The target was a transcriptional regulator of the TetR family, from Actinomycetes.

Target sequence: MSPEERRRMIVQSVLPLLVEHGSGVTTSQIARAAGIGEGTVFRVFKDKDELFATCFAEALKPDQVLDAIAVIDLEQSLDDRLVEAADALSAHLQRMGALMAVMHGSGRRPEHRHDPGDGRDRRKESMTAMREAMAELFEPERERLRLPAAQLAALFLSLLFSGRMRFDANGDEPTTMELVDVFLNGAVEAA

Starting minibinder sequence: MRIMTLEEAAKEVFRLISEAEGEDPSDDAYDEDYYGDDEDDEEFLMFFLFYTNQFYRVYLKEANQ

Modelled complex:
Amino acid sequence: MSPEERRRMIVQSVLPLLVEHGSGVTTSQIARAAGIGEGTVFRVFKDKDELFATCFAEALKPDQVLDAIAVIDLEQSLDDRLVEAADALSAHLQRMGALMAVMHGSGRRPEHRHDPGDGRDRRKESMTAMREAMAELFEPERERLRLPAAQLAALFLSLLFSGRMRFDANGDEPTTMELVDVFLNGAVEAA
Amino acid sequence: MRIMTLEEAAKEVFRLISEAEGEDPSDDAYDEDYYGDDEDDEEFLMFFLFYTNQFYRVYLKEANQ
């Protein structure tokens, strides 16, 4: 196993712990989740703060959401496809919220790096990939769509999360299933 | 302890994401003077607002404990 594969394995094992426990996760819990000794964790990462920053940077990548969407079975109903995709995106956003809270509460400034790339271009590519993955979910119904699939994907994403700006968590928000049902009654021509 | 505003939360989320991507959040020296006429920025803003909302919900939940 390469050093890079070992770092990735540890990060993937630790991410769920950070979502559940926040910054309170212990070195013992990390080692146990990764199936390695504590000494091995800190041969790979300088300290917990480096591990957490690496977890956040990894979670920021769209790869897991894109993979989850790409494996959605197109033979199931469009309703079910969109619910699966919405759940995958919701899980991603929940992870990001938890990890950002960990990074904010740590008080440690993230490490700056030299980076020859343009982060704006990377973000644009990620957003394009996300929208394209969502649009593929409409492909079986392409001839019945009232708008182009790309446009419906963007509208669905906007609609899915616009009502979640509530700060007291007591809003009358539709469930994912209700939202998908209402959206599709406007997005697809009746058979 | 003072509860940060939504605007402050959005700035914090922007900072955290930019730093994780290896950029200097205090000065995007490569192209800091162009906003508003790039249509891809509107879609990024939508997802960015979702990230900010999720962060702020967690922040508020923790602040109320």
């Amino acid at each position: 196993m390469s050093p890079e594969e070992r770092r990735r394995m540890i990060v993937q094992s630790v991410l769920p712990l950070l979502v559940e426990h926040g910054s309170g996760v212990t070195t013992s819990q990390i080692a146990r989740a990764a199936g390695i000794g504590e000494g091995t964790v800190f041969r790979v990462f300088k300290d917990k703060d480096e591990l957490f920053a690496t977890c956040f940077a990894e979670a920021l990548k769209p790869d897991q959401v894109l993979d989850a969407i790409a494996v959605i079975d197109l033979e199931q109903s469009l309703d079910d496809r969109l619910v699966e995709a919405a759940d995958a995106l919701s899980a991603h956003l929940q992870r990001m919220g938890a990890l950002m809270a960990v990074m904010h509460g740590s008080g440690r400034r993230p490490e700056h790096r030299h980076d020859p790339g343009d982060g704006r271009d990377r973000r644009k590519e990620s957003m394009t990939a996300m929208r394209e993955a969502m649009a593929e979910l409409f492909e079986p119904e392409r001839e019945r769509l009232r708008l182009p699939a790309a446009q419906l994907a963007a509208l669905f994403l906007s609609l899915l999360f616009s009502g979640r700006m509530r700060f007291d968590a007591n809003g009358d928000e539709p469930t994912t299933m209700e939202l998908v049902d209402v959206f599709l009654n406007g997005a697809v021509e009746a058979a | 302890m003072r509860i940060m505003t939504l605007e402050e939360a959005a700035k914090e989320v922007f900072r955290l994401i930019s730093e994780a991507e290896g950029e200097d959040p205090s000065d995007d020296a490569y192209d800091e003077d162009y906003y508003g006429d790039d249509e891809d920025d509107e879609e990024f803003l939508m997802f960015f607002l979702f990230y900010t909302n999720q962060f702020y919900r967690v922040y508020l939940k923790e602040a109320n404990q």

All structures and effects on binding described here were inferred by computation, and none was measured.

## Candidate 1: position 12

Aspartate in place of Glu12, in the binder's first helix, gave a predicted loss against the starting design, which remained the running best. The glutamate had rested against the target's His104 and hydrogen-bonded to it, whereas the candidate could not be placed reliably on the target. Aspartate keeps the charge but is shorter by a methylene group, so reach probably mattered here.

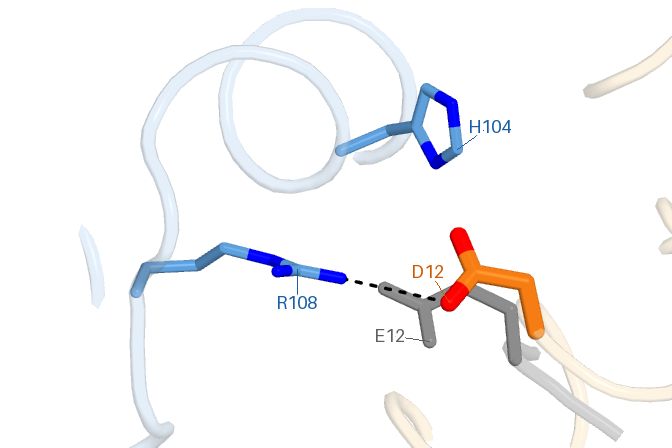
Aspartate in place of Glu12 near target His104 and Arg108, with the old side chain gray, the new one orange and target residues blue. Only one of the repeated predictions is pictured each time, with dashes for its possible hydrogen bonds; the discussion ignores those that don't recur across predictions.

## Candidate 2: position 16

A predicted loss followed from valine in place of Leu16, also in the first helix. Leucine had lain against a hydrophobic patch formed by target Phe56, Met100 and Met103. The model of the new complex was uncertain, but valine is shorter and less comfortable in a helix, and it may have left that patch poorly covered.

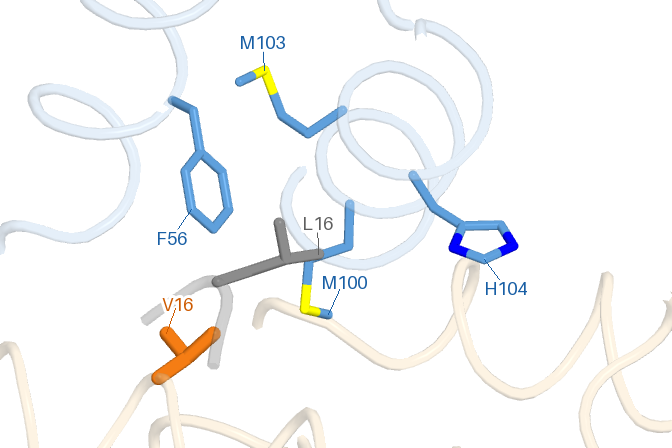
Valine in place of Leu16, overlaid on the earlier pose, with target Phe56, Met100, Met103 and His104.

## Candidate 3: position 47

In the binder's third helix, aspartate in place of Phe47 produced a predicted loss. The aromatic ring had pressed against target Met127, and no dependable arrangement of the complex emerged without it. A small charged group is costly to remove from water and would be a poor partner for a methionine side chain.

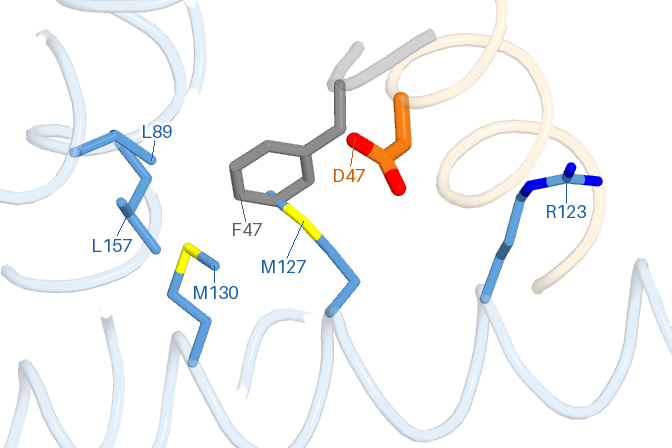
Aspartate in place of Phe47, with target Leu89, Arg123, Met127, Met130 and Leu157.

## Candidate 4: position 46

Leucine in place of Met46, in the third helix, came out as a predicted loss. Methionine had contacted target Ser158, while the leucine's contacts could not be assigned with confidence. Both residues are hydrophobic and similar in size, which suggests that the flexible, unbranched shape of methionine suited this spot.

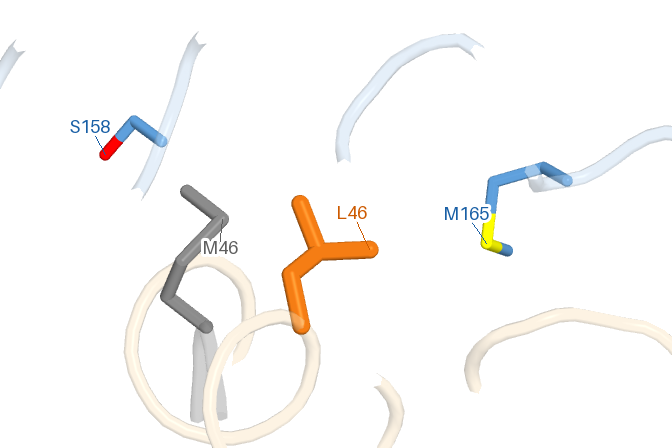
Leucine in place of Met46, overlaid on the earlier pose, with target Ser158 and Met165.

## Candidate 5: position 23

Alanine in place of Glu23, in the loop after the first helix, left the prediction essentially unchanged and was not kept. Glutamate had touched target Gly119, hydrogen-bonded to the backbone of Arg120 and formed a salt bridge with Arg123. Alanine made no lasting contact. Those polar interactions apparently had little net value, perhaps because water competed for the same groups.

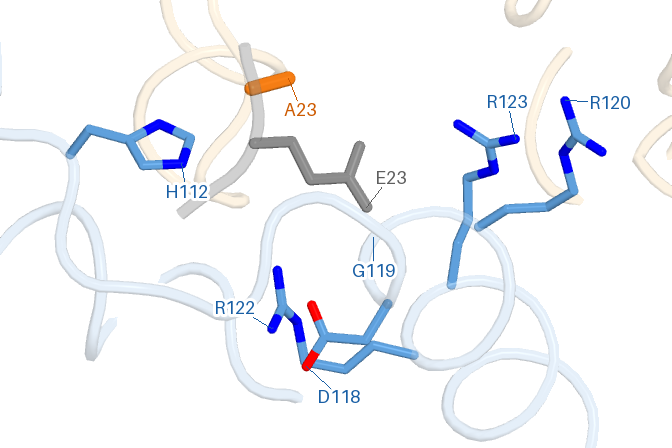
Alanine in place of Glu23, with target residues including Gly119, Arg120 and Arg123.

## Candidate 6: position 49

Lysine in place of Leu49, in the third helix, brought a predicted gain, and this candidate became the running best. Leucine had only grazed target Met165, and lysine had no consistent partner on the target. The binder's Asn53 also lost its hydrogen bond to the backbone of target Arg164. These contacts did not explain the gain, though a positive charge may have suited this very acidic binder.

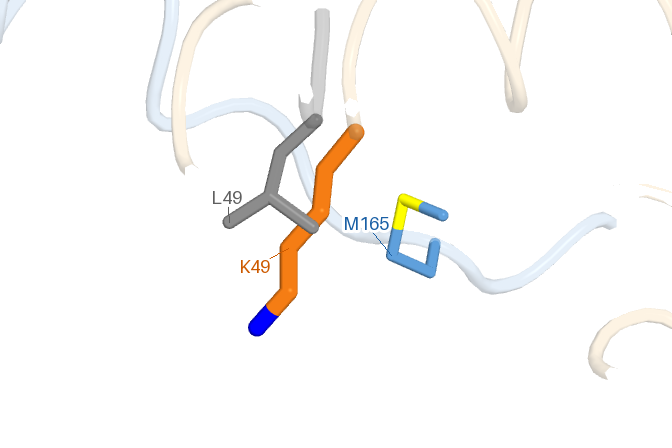
Lysine in place of Leu49, with target Met165.

## Candidate 7: position 54

With tyrosine in place of Gln54, in the third helix, the result was a large predicted loss. Glutamine had sat against Leu93 on a target helix, and the candidate had no trustworthy bound structure. The rigid, bulkier ring may have been hard to accommodate where the two helices met.

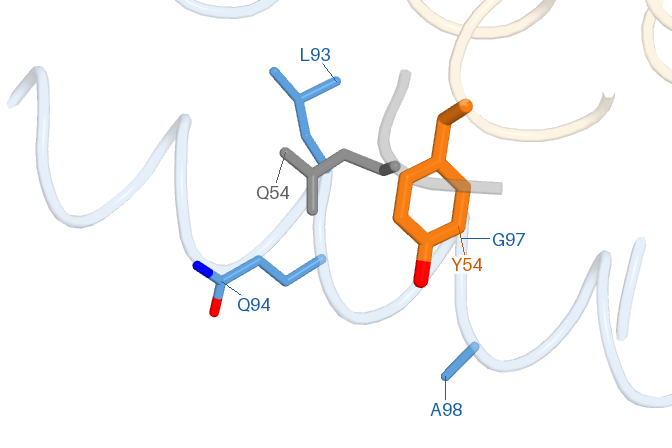
Tyrosine in place of Gln54, with target Leu93, Gln94, Gly97 and Ala98.

## Candidate 8: position 43

Aspartate in place of Glu43, early in the third helix, led to a large predicted loss. The glutamate had formed a salt bridge with target Arg131, and after the replacement the binder's placement became uncertain. As at position 12, charge alone was insufficient, probably because the shorter side chain could not bring its carboxylate to the same spot.

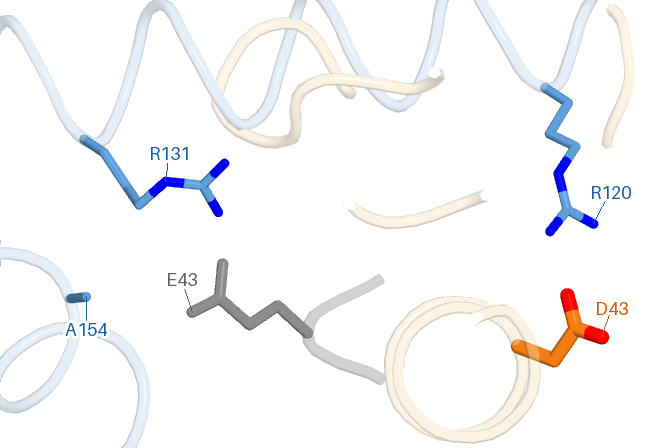
Aspartate in place of Glu43, overlaid on the earlier pose, with target Arg120, Arg131 and Ala154.

## Candidate 9: position 55

A large predicted loss came with arginine in place of Phe55, in the third helix. Phenylalanine had covered target Met100, Ala101 and His104, a mostly nonpolar stretch of helix. No convincing complex was obtained with arginine. The likely cost was giving up the ring's packing while bringing a charge to a surface poorly equipped to balance it.

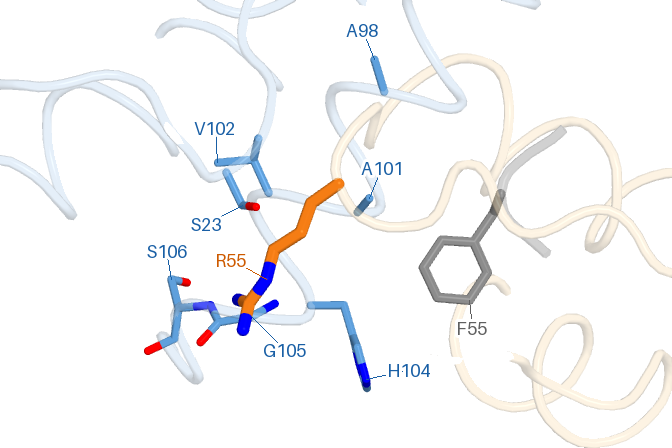
Arginine in place of Phe55, overlaid on the earlier pose, with target residues including Ala98, Ala101 and His104.

## Candidate 10: position 33

Phenylalanine in place of Asp33, in the second helix, yielded a large predicted gain and joined Lys49 in the running best. Aspartate had made no persistent contact, and the new ring merely brushed target Arg123.

More changed elsewhere. The binder's Glu43 now packed against target Met127, its Phe47 against target Leu89 and its Gln54 against target Gln94, while its Glu21 lost contact with target Leu60. The benefit may therefore have been indirect, arising from the way the third helix settled onto the target.

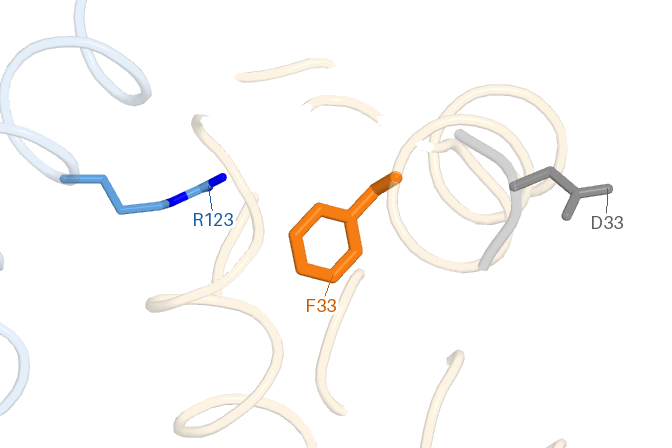
Phenylalanine in place of Asp33, with the old binder overlaid on the new pose and target Arg123 drawn.

## Candidate 11: position 19

Leucine in place of Glu19, in the first helix, resulted in a large predicted loss. In the running best, the glutamate had lain along target Arg109 and formed a salt bridge with it. The candidate's binding geometry was unresolved. Leucine cannot pair with a charge, so it may have been ill suited to this polar part of the target.

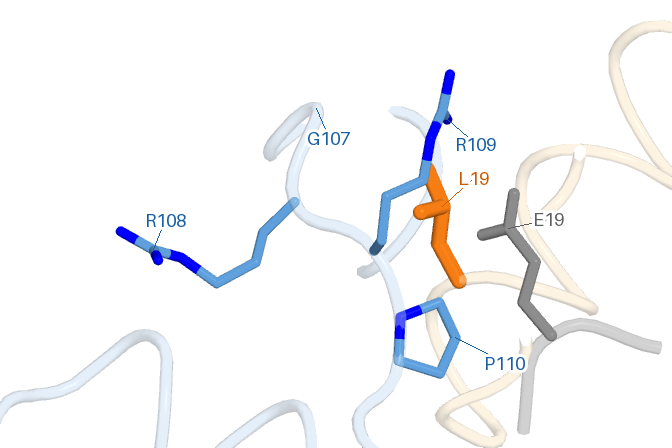
Leucine in place of Glu19, overlaid on the earlier pose, with target Gly107, Arg108, Arg109 and Pro110.

## Candidate 12: position 49

For alanine in place of Lys49, the predicted loss was large, and lysine stayed. By this stage the lysine lay against target Met165, whereas the alanine candidate could not be positioned reliably. Since lysine had also outperformed leucine, its combination of a long aliphatic stem and a charged tip may have been what counted.

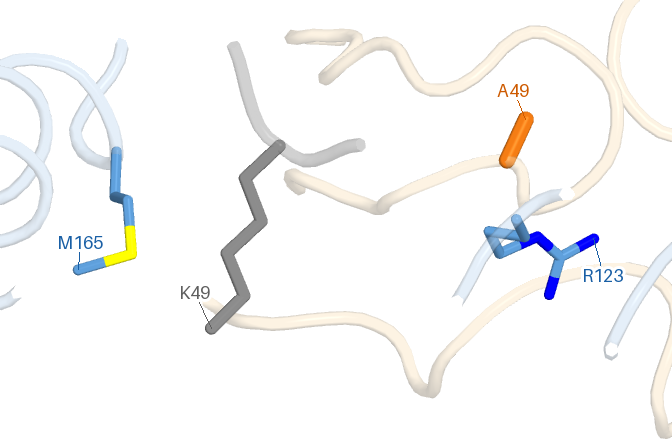
Alanine in place of Lys49, overlaid on the earlier pose, with target Arg123 and Met165.

## Candidate 13: position 50

Glutamine in place of Phe50, in the third helix, gave a predicted gain and was carried forward with Phe33 and Lys49. Phenylalanine had contacted target Leu93 and Arg164. Glutamine kept the Leu93 contact, lay against target Phe161 and hydrogen-bonded to that residue's backbone.

Elsewhere, binder Phe44 gained contact with target Met127, and binder Leu60 lost contact with target Phe167. A plausible reading is that the amide satisfied a backbone group that a phenyl ring could not, while preserving enough packing.

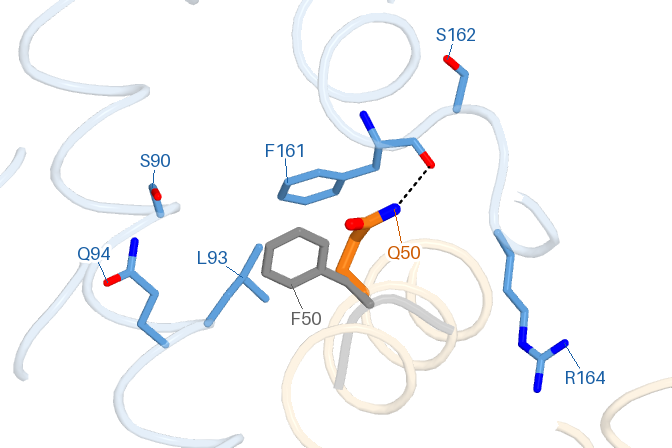
Glutamine in place of Phe50, with target residues including Leu93, Phe161 and Arg164.

## Candidate 14: position 52

Aspartate in place of Thr52, in the third helix, caused a large predicted loss. Threonine had made only glancing contact with target Phe167, too little to account for the result, and the new complex was poorly defined. A charge at this position may have disturbed the helix or the binder's own packing.

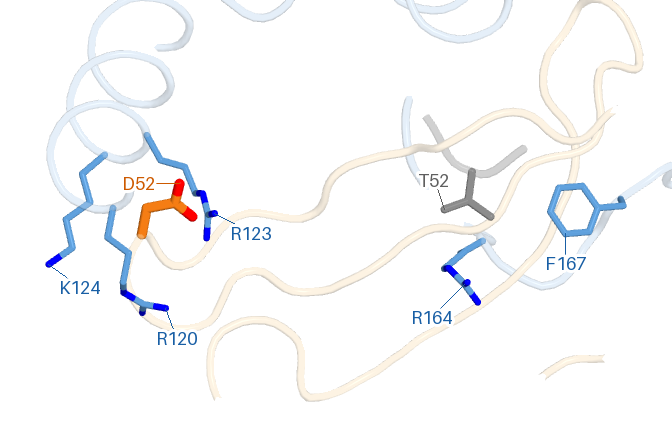
Aspartate in place of Thr52, overlaid on the earlier pose, with target residues including Arg164 and Phe167.

## Candidate 15: position 40

The prediction held about level with tryptophan in place of Asp40, near the start of the third helix, so the running best stood. Aspartate had touched target Lys124 and formed a salt bridge with it, while tryptophan leaned on target Arg120. Aromatic rings often pack well against arginine, and the new contact may have offset the old.

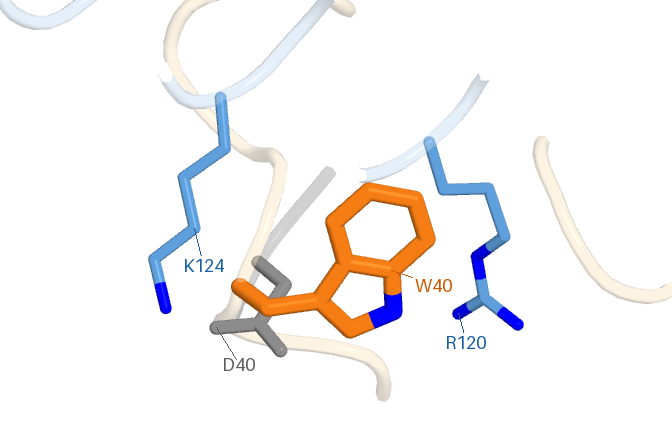
Tryptophan in place of Asp40, with target Arg120 and Lys124.

## Candidate 16: position 41

Asparagine in place of Asp41, the next residue in that helix, made no appreciable predicted difference and was not adopted. The salt bridge to target Arg120 disappeared, and asparagine found no regular partner on the target. Binder Glu19 gained packing against target Arg109, while binder Asp40 lost its packing against target Lys124. The charge at position 41 thus seemed dispensable.

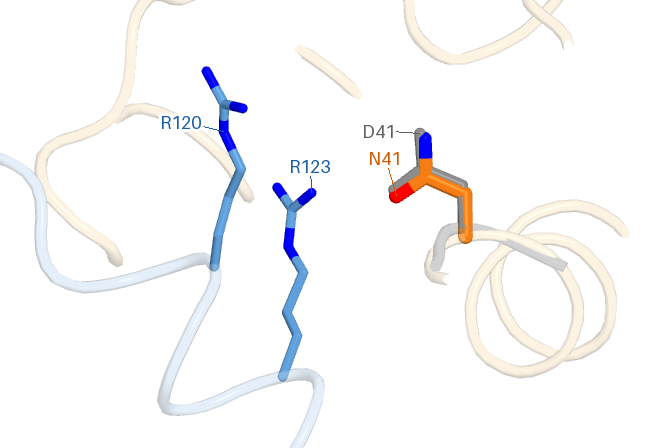
Asparagine in place of Asp41, with target Arg120 and Arg123.

## Candidate 17: position 23

Tyrosine in place of the loop residue Glu23 was predicted to be about neutral, and glutamate was retained. In the running best, glutamate had touched target Gly119 and Arg120 and hydrogen-bonded to their backbones. Tyrosine spread across target Asp115, Gly117, Asp118, Gly119 and Arg122, with a hydrogen bond to Arg122.

Binder Leu6, Asp38 and Leu60 gained packing against target Arg166, Arg120 and Phe167, respectively. However, binder Gln50 lost its hydrogen bond to target Phe161, and binder Asn53 lost contact with target Phe167. Together with the alanine result, this suggested a tolerant position where broader contact bought little.

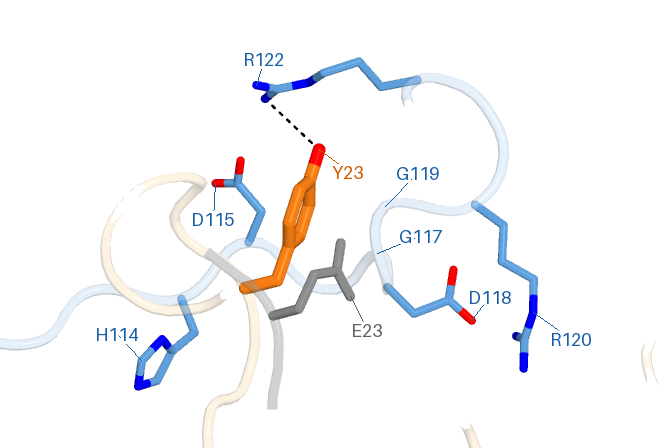
Tyrosine in place of Glu23, with target residues including Asp115, Gly119, Arg120 and Arg122.

## Candidate 18: position 41

Glycine in place of Asp41 produced a large predicted loss. Aspartate had paired with target Arg120, and the glycine candidate yielded no credible bound arrangement. Losing the salt bridge was unlikely to be the cause, because asparagine had lost it harmlessly. More probably, glycine's flexibility loosened the start of the third helix.

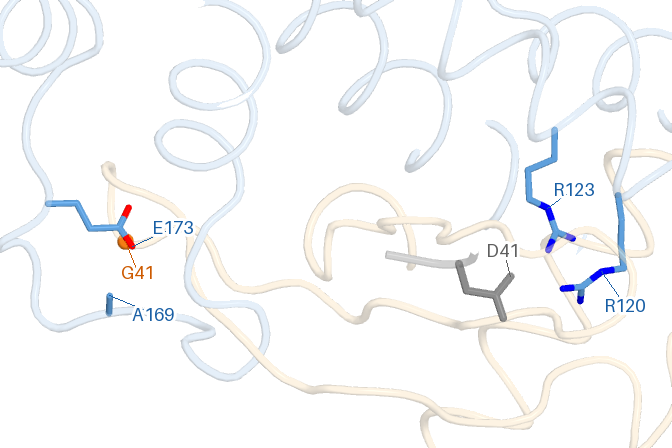
Glycine in place of Asp41, overlaid on the earlier pose, with target residues including Arg120 and Arg123.

## The overall best and what the predictions favored

Candidate 13 was the overall best, with phenylalanine in place of Asp33, lysine in place of Leu49 and glutamine in place of Phe50. It showed a large predicted gain over the start, and its interface was modelled with confidence.

Final sequence: MRIMTLEEAAKEVFRLISEAEGEDPSDDAYDEFYYGDDEDDEEFLMFFKQYTNQFYRVYLKEANQ

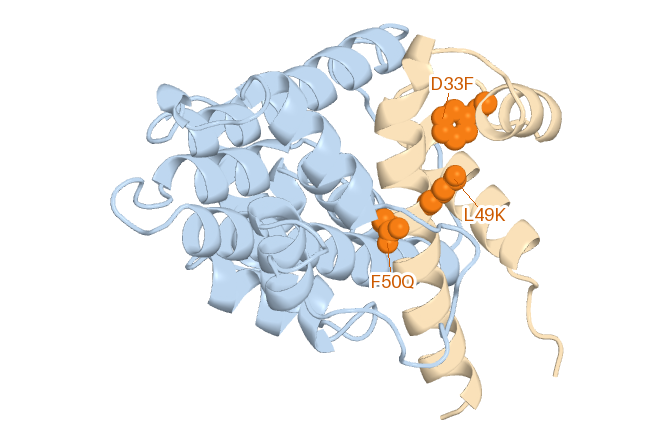
The whole final complex, with the target pale blue, the binder pale orange and the side chains that differ from the start as orange spheres.

The predictions favored a largely hydrophobic interface carried by the binder's first and third helices. They preferred leucine at 16 against target Phe56, Met100 and Met103, and flexible methionine at 46 against target Ser158 and Phe161. Aromatic rings suited position 47, against target Leu89, Met127, Met130 and Phe161, and position 55, against target Met100, Ala101 and His104. Binder Tyr51 also packed in this region and hydrogen-bonded to target His92, although it was never varied.

Among polar side chains, the predictions favored glutamate at 12 and 43, long enough to reach target His104 and Arg131, and at 19, near target Arg109. Glutamine was preferred to the aromatic alternatives at 50 and 54. Phenylalanine at 33 and lysine at 49 helped despite little direct contact, while positions 23 and 40 tolerated the replacements tried.

The changes to avoid, according to the predictions, were shorter side chains at 12, 16, 43 and 49, leucine at 19 or 46, charge in place of the rings at 47 and 55, a bulky ring at 54, aspartate at 52 and glycine at 41.